Nanobody substitutions at a strand surface of a bacterial DUF4878 protein

The site on this bacterial DUF4878 domain-containing protein posed a problem of mixed chemistry. Leucine, valine and tyrosine side chains lay on strands among lysines and acidic residues, so a binder had to cover nonpolar surface while accommodating charges and exposed backbone. All structures were modeled, and every effect on binding is a prediction rather than a measurement.

Target sequence: MAIFMNKKTLFLILAFTFLVSSCGGRLPSTTRSQHLIQHYFKKYAKKYPETIYGQNKLKKVEIENREEIRKHFVSVEAYIVLEDGNLRKIYATLEKKSLGWKFFSWEDATGL

Starting nanobody sequence: EVQLVESGGGLVQAGGSLRLSCVASGIIIRDNVMAWYRQPPGNERDWVATIYRHLEFYADSVKGRFTVSRDNAKNTLYLQMNSLEPEDTATYYCWDQSNNIWGQGTLVTVSS

In silico complex, binder last:
Amino acid sequence: MAIFMNKKTLFLILAFTFLVSSCGGRLPSTTRSQHLIQHYFKKYAKKYPETIYGQNKLKKVEIENREEIRKHFVSVEAYIVLEDGNLRKIYATLEKKSLGWKFFSWEDATGL
Amino acid sequence: EVQLVESGGGLVQAGGSLRLSCVASGIIIRDNVMAWYRQPPGNERDWVATIYRHLEFYADSVKGRFTVSRDNAKNTLYLQMNSLEPEDTATYYCWDQSNNIWGQGTLVTVSS
């Protein structure tokens, strides 16, 4: 199940990572980020068929930005386009594990 | 009163071009998710294209032939339709996803 972080908590994490990022780190590739988000939402659609994701197949994931928020955690700003034309903005958090990057959590940021 | 008013529809021969306009009043569309849909005679409404800021997304059936654009000074959404086919015959609708407002539609008929 995805873990949701509120905007205030995310802001505080971003401020902390600016202090720590002077030590360096790596980001997942755009392609890897796309695949992780696509994979997650295809499974999410099957699990929650009454949602807009369950009612409309995923058409495209467009990566806008990737930013380390703390060691081994990256926030990905992405847009999901569904086959019915709905566009959703999300922030997905990816976690670097020993065998690579994994999908950690997400939140909808399409506005109110 | 908030309104979206489509225009530019008409009769055109296959291979021809047409430009649709959607003029918005009562709202500013600059930062909204805006879209074009179409409803072929006797069929369900199909997504055509979506525009948000610098991002453009197209249904596979129109990609490479149609271009969505926006003139923020005129508060107007456009759909440039090239290489029209009889299968493009439909009533075309403008949609503001951010406010969930639809236009009245403009009819496009593509003859052989």

Numbering is sequential along each chain, not by an antibody scheme. Each design was made from, and compared with, the best design so far, called the template. All substitutions were in the nanobody.

Design 1 combined Y52L/Y58H/Q97K. In CDR2, Y52 had packed against target Y79 and L87 and Y58 had grazed target K59, while Q97 in CDR3 had hydrogen-bonded to the target L87 backbone. Predicted affinity was lower. K97 kept that bond and H58 gained a backbone bond to target K59, but L52 no longer reached L87. Nanobody Y37 and T50 also lost their bonds to the target backbone, suggesting a poorer overall fit.

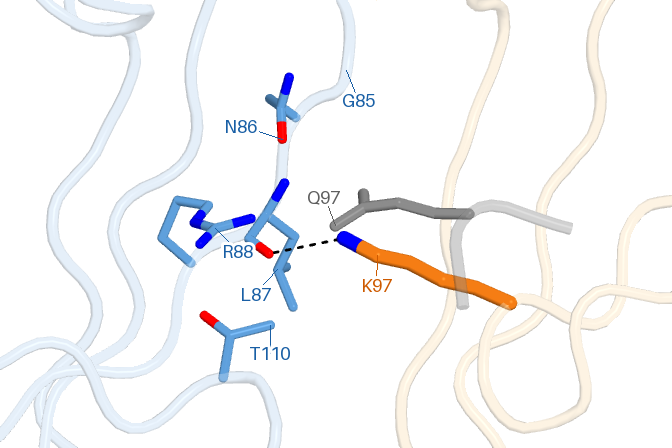
Q97K near target N86, L87 and R88, with the old side chain gray, the new one orange and target residues blue. Throughout, dashed lines are the polar contacts of just the one model drawn; the text follows the consensus of the predictions, so the two can differ.

Design 2 carried T50F, replacing a CDR2 threonine that hydrogen-bonded to the target G85 backbone and packed against L87. The substitution was predicted to be strongly deleterious, and no reliable complex emerged. Phenylalanine lacks a hydroxyl and was probably too bulky this close to the target backbone.

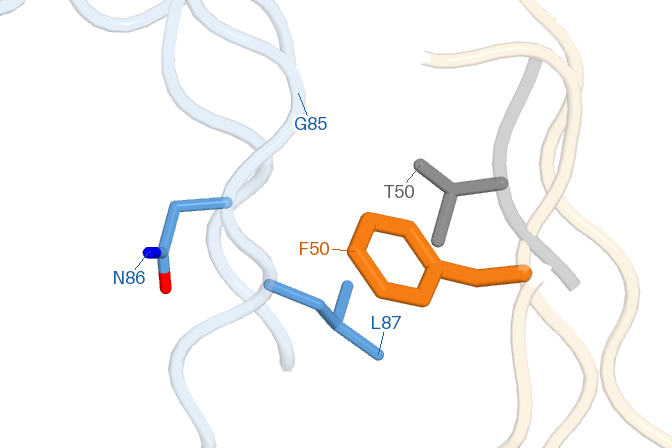
T50F beside target G85, N86 and L87.

In design 3, L55M/Y58H altered a CDR2 leucine resting on target Y79 and the tyrosine at the edge of target K59. Predicted affinity fell. M55 still met Y79, whereas H58 had no persistent contact. These small differences did not clearly explain the result.

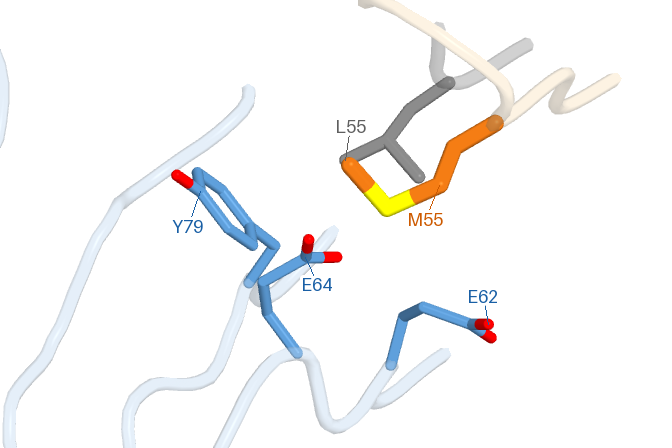
L55M near target E62, E64 and Y79.

Design 4, H54L, replaced a CDR2 histidine that hydrogen-bonded to target E64. This was predicted to be deleterious, and the binding mode became uncertain. Leucine cannot hydrogen-bond to a carboxylate through its side chain, a plausible cause.

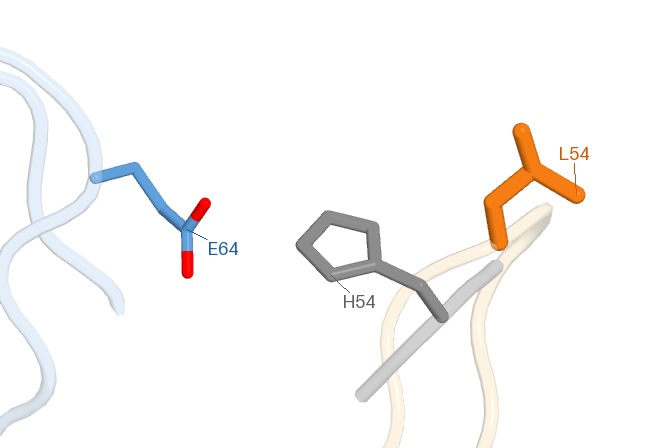
H54L opposite target E64.

T50S/Y52F, design 5, changed the threonine at target G85 and L87 and the tyrosine on target Y79 and L87. Predicted affinity was much lower, with no dependable placement of the nanobody. The pair removed a methyl group and a hydroxyl, and either loss could have mattered.

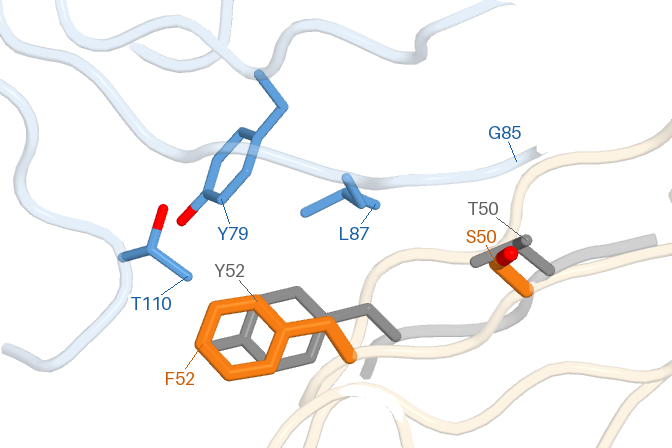
T50S/Y52F near target Y79, G85 and L87.

Design 6 introduced N32L/F57I/Y58F. N32 in CDR1 had made no stable contact, F57 in CDR2 had covered target K60, E62, V81 and L87, and Y58 had brushed target K59. Predicted affinity was higher, and this design became the template. I57 packed against target K59, K60 and V81, F58 formed a backbone hydrogen bond to K59, and L32 remained uninvolved. Nanobody Q97 gained packing on target N86, while nanobody W47 lost contact with V81. Isoleucine may have fitted the nonpolar stems of the lysines well, but no substitution could be credited individually.

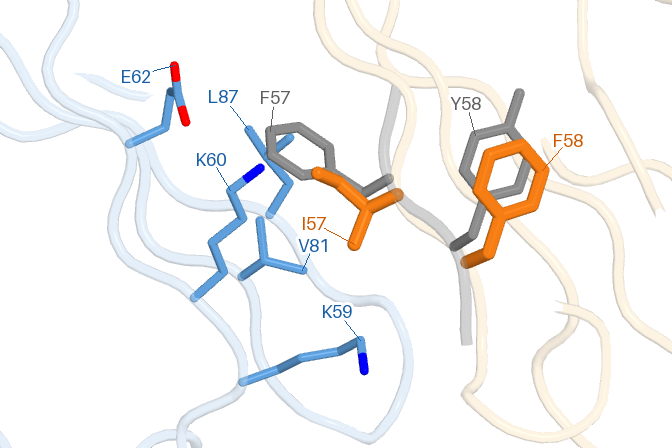
F57I/Y58F with target K59, K60, E62, V81 and L87.

Design 7 carried T50S alone, at the threonine contacting target G85 and L87. It was predicted to be strongly deleterious and yielded no trustworthy structure of the complex. Since serine retains a hydroxyl, the threonine methyl probably mattered, by packing on L87 or orienting the hydrogen bond.

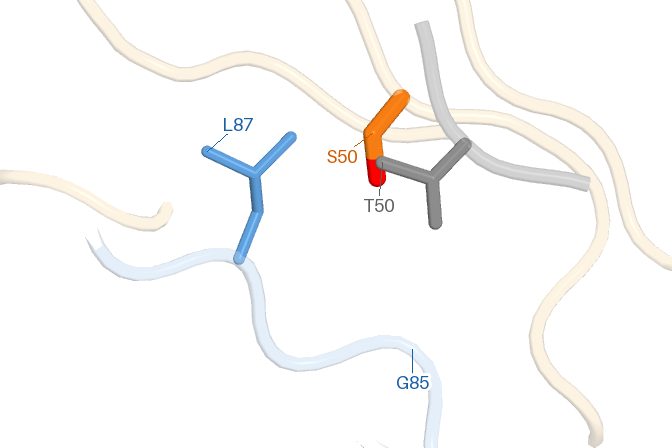
T50S beside target G85 and L87.

In design 8, L55F replaced a leucine that now touched target E62 and Y79. Predicted affinity rose sharply, and the substitution was carried forward. F55 spread across target K60, E62, Y79, V81 and L87. Its flat ring apparently joined the hydrophobic patch to the aliphatic portions of the charged side chains, covering surface that F57 had once occupied.

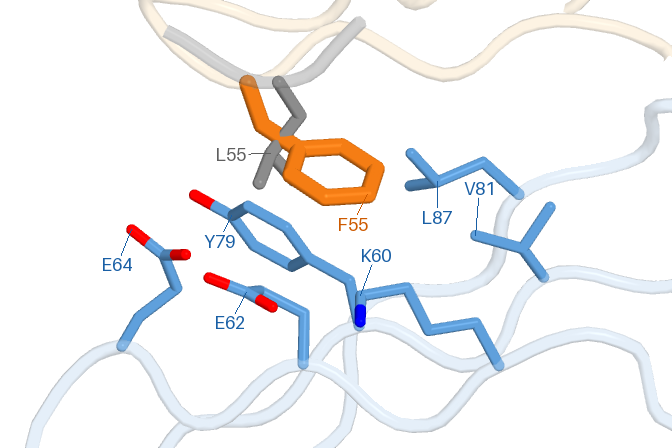
L55F among target K60, E62, Y79, V81 and L87.

Design 9, I57F, restored the original residue where isoleucine lay against target K59, K60 and V81. The reversion was predicted to be strongly deleterious. F57 regained its former contacts, but nanobody F55 lost target K60, V81 and L87 and shifted toward E64. The two rings seemed to compete for one patch, so the smaller isoleucine probably helped by leaving room for F55.

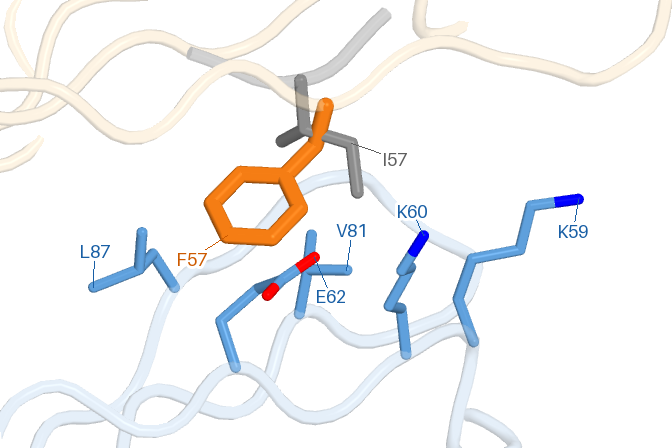
I57F near target K59, K60, E62, V81 and L87.

Design 10 made the CDR3 substitutions W95N/Q97W. W95 had only skimmed target N86, whereas Q97 had packed against it and bonded to the L87 backbone. Predicted affinity dropped steeply, and the complex could not be modeled with confidence. An indole may have been too large for the glutamine's place, although W95N could also have contributed.

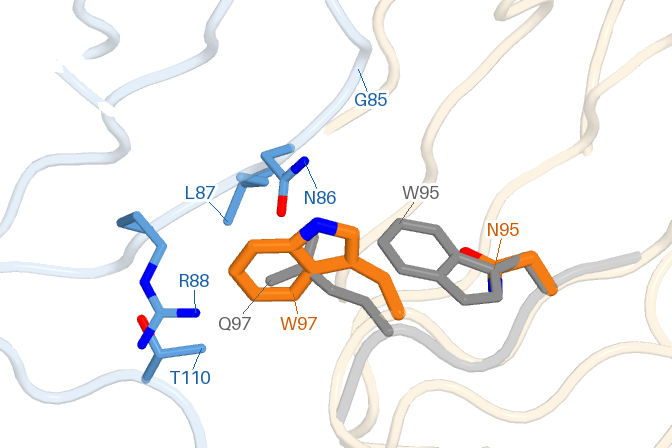
W95N/Q97W overlaid on the template's pose, near target N86, L87 and R88.

I57Q/F58D/Q97T, design 11, changed the isoleucine on target K59, K60 and V81, the phenylalanine now just touching K59, and the glutamine at target N86 and L87. Predicted affinity was far lower, and the pose was unresolved. Added polarity near V81 and a shorter reach from position 97 were both possible causes.

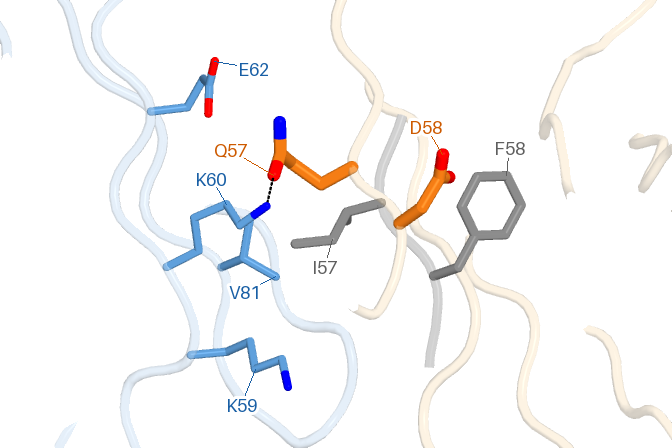
I57Q/F58D near target K59, K60, E62 and V81.

Design 12, Y52S/Q97G, shortened the residues that met target Y79 and L87 in CDR2 and target N86 and L87 in CDR3. The pair was predicted to be highly deleterious and gave no credible binding mode. It presumably removed both aromatic packing and a side-chain hydrogen bond around L87.

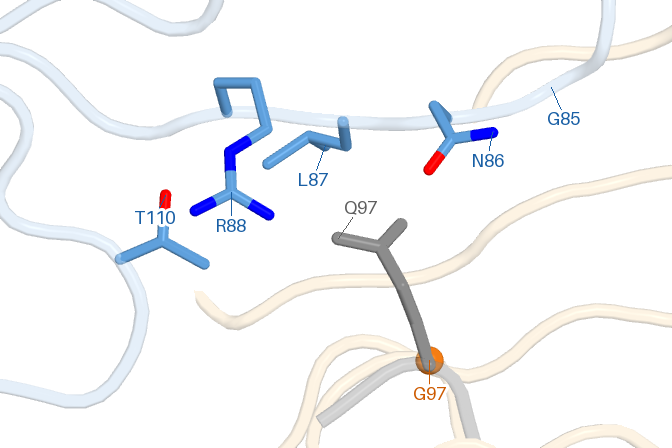
Q97G overlaid on the template's pose, near target N86, L87 and R88.

Design 13 comprised Y52L/R53Q/W95F. Y52 had packed on target Y79 and L87, while R53 and W95 had marginal contacts with target Y79 and N86, respectively. Predicted affinity was lower. L52 kept both partners, Q53 and F95 made no lasting contacts, and nanobody Q97 gained a hydrogen bond to N86. Nanobody F55 lost target K60, hinting at looser CDR2 packing.

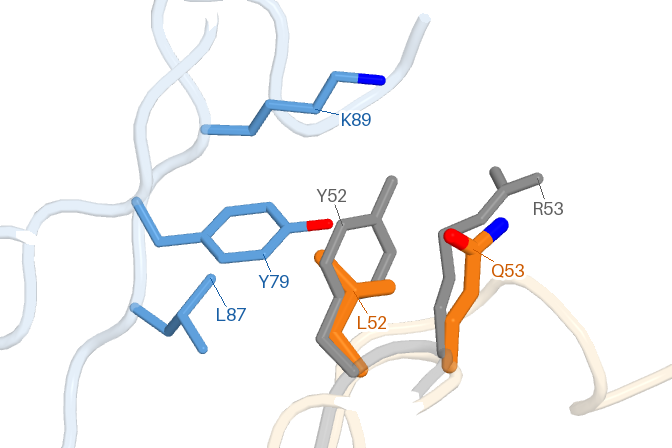
Y52L/R53Q near target Y79, L87 and K89.

In design 14, Y52I/I57D/Q97V replaced the tyrosine on target Y79 and L87, the isoleucine on target K59, K60 and V81, and the glutamine at target N86 and L87. A large loss of affinity was predicted, without a reliable pose. Aspartate might have complemented the lysines but would also have faced nonpolar V81, and valine offered no side-chain hydrogen bond. Their effects could not be separated from that of Y52I.

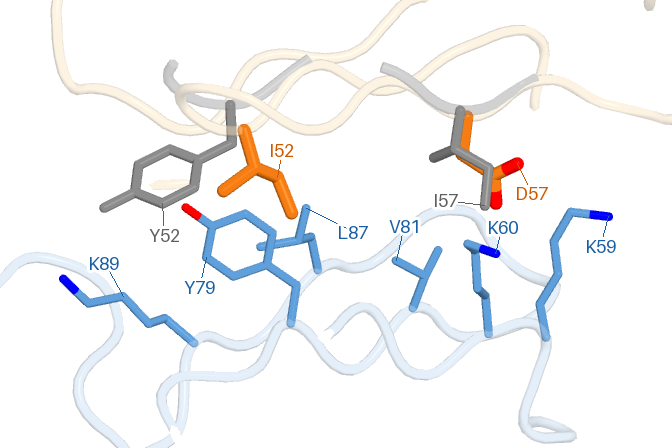
Y52I/I57D overlaid on the template's pose, near target K59, K60, Y79, V81 and L87.

Design 15 carried only Y52W, at the ring contacting target Y79 and L87. Predicted affinity was much lower, and the nanobody's placement was uncertain. Aromatic character alone appeared insufficient, perhaps because the indole was too wide or lacked the tyrosine hydroxyl.

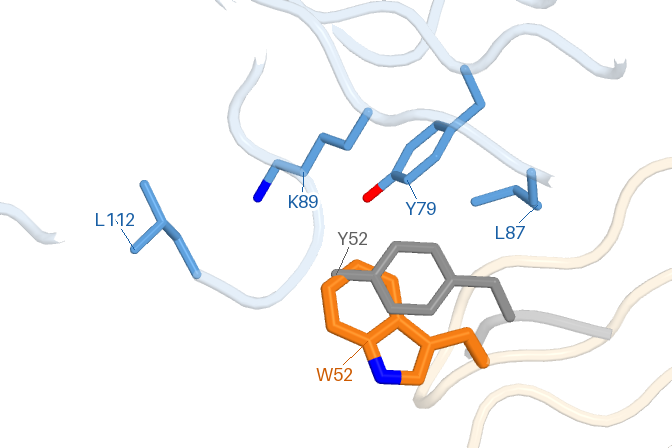
Y52W near target Y79, L87 and K89.

Y52A/F55L, design 16, replaced both rings on target Y79 and L87, of which F55 also covered K60, E62 and V81. The combination was predicted to be strongly deleterious, and no convincing complex formed. The smaller side chains probably left much of the hydrophobic patch uncovered.

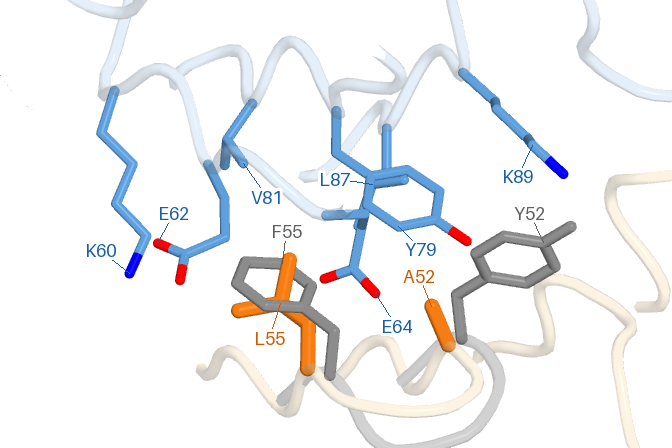
Y52A/F55L among target K60, E62, Y79, V81 and L87.

Design 17 combined V33D/F55L/F58S. V33 in CDR1 had packed against target L87, F55 had spanned the hydrophobic patch, and F58 had bordered target K59. Predicted affinity fell greatly, leaving the binding mode in doubt. Reversing the favorable L55F substitution was a likely contributor, and a carboxylate beside L87 may have added a desolvation cost.

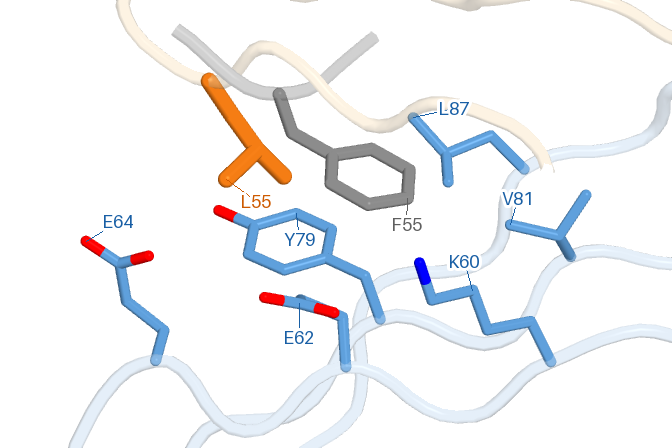
F55L among target K60, E62, Y79, V81 and L87.

Design 18 introduced W95Y/S98N in CDR3, where W95 had grazed target N86 and S98 had no regular partner. The pair was predicted to be beneficial and entered the template. Y95 made no stable contact, N98 lightly touched target T110 and G111, and nanobody Q97 gained a hydrogen bond to N86. The benefit may have been indirect, through better positioning of Q97.

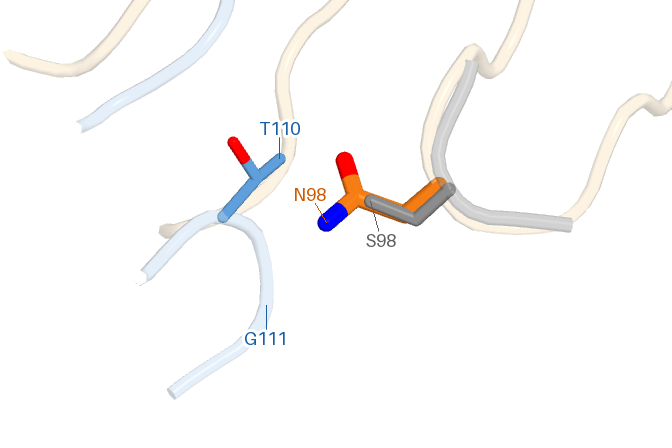
S98N near target T110 and G111.

Design 19, F55W, enlarged the ring lying on target K60, E62, Y79, V81 and L87. Predicted affinity was far lower. W55 touched target E62, E64 and Y79 but not K60, V81 or L87, and nanobody I57 lost K60. The indole apparently did not fit the phenyl ring's position and lay toward the acidic edge instead.

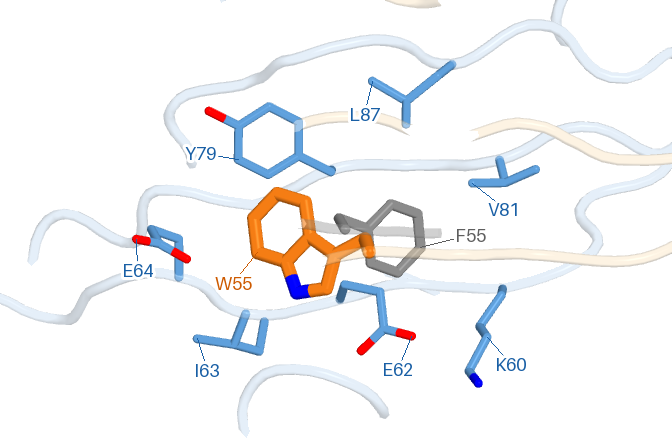
F55W among target K60, E62, E64, Y79, V81 and L87.

The best design overall was design 18, carrying N32L/L55F/F57I/Y58F/W95Y/S98N. Its interface was modeled with confidence, and its predicted affinity was much higher than that of the starting nanobody.

Final nanobody sequence: EVQLVESGGGLVQAGGSLRLSCVASGIIIRDLVMAWYRQPPGNERDWVATIYRHFEIFADSVKGRFTVSRDNAKNTLYLQMNSLEPEDTATYYCYDQNNNIWGQGTLVTVSS

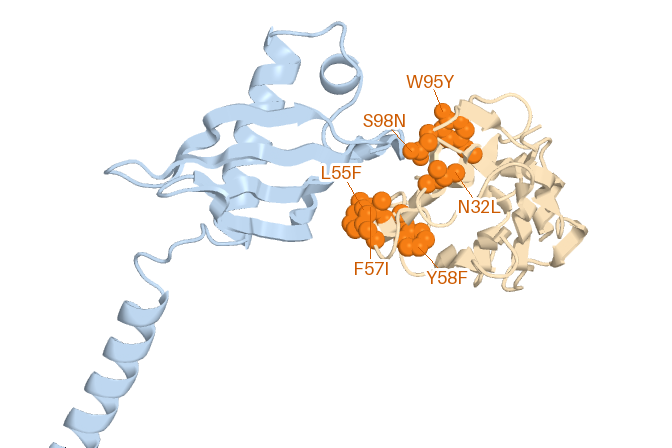
The final complex, with the target pale blue, the nanobody pale orange and side chains differing from the start as orange spheres.

The predictions favored closely sized cover for target Y79, V81 and L87: phenylalanine at nanobody position 55, a compact isoleucine beside it at 57, and tyrosine at 52. They also favored polar contacts around this patch, with nanobody T50 bonding to the target G85 backbone and Q97 to target N86 and the L87 backbone, although Q97 was never varied alone. Further modeled support came from nanobody V33 on target L87 and from the framework, where Y37 bonded to the target D84 backbone, W47 packed on K59, D84 and G85, and D60 formed a salt bridge with K59.

The predictions argued against tryptophan at nanobody positions 52 or 55, competing phenylalanines at 55 and 57, serine or phenylalanine at 50, and leucine in place of H54. Designs that put small or acidic residues against the nonpolar surface also fared poorly in prediction, though always with several substitutions together. Overall, the models favored side chains that fitted the patch together and left the surrounding backbone hydrogen bonds intact.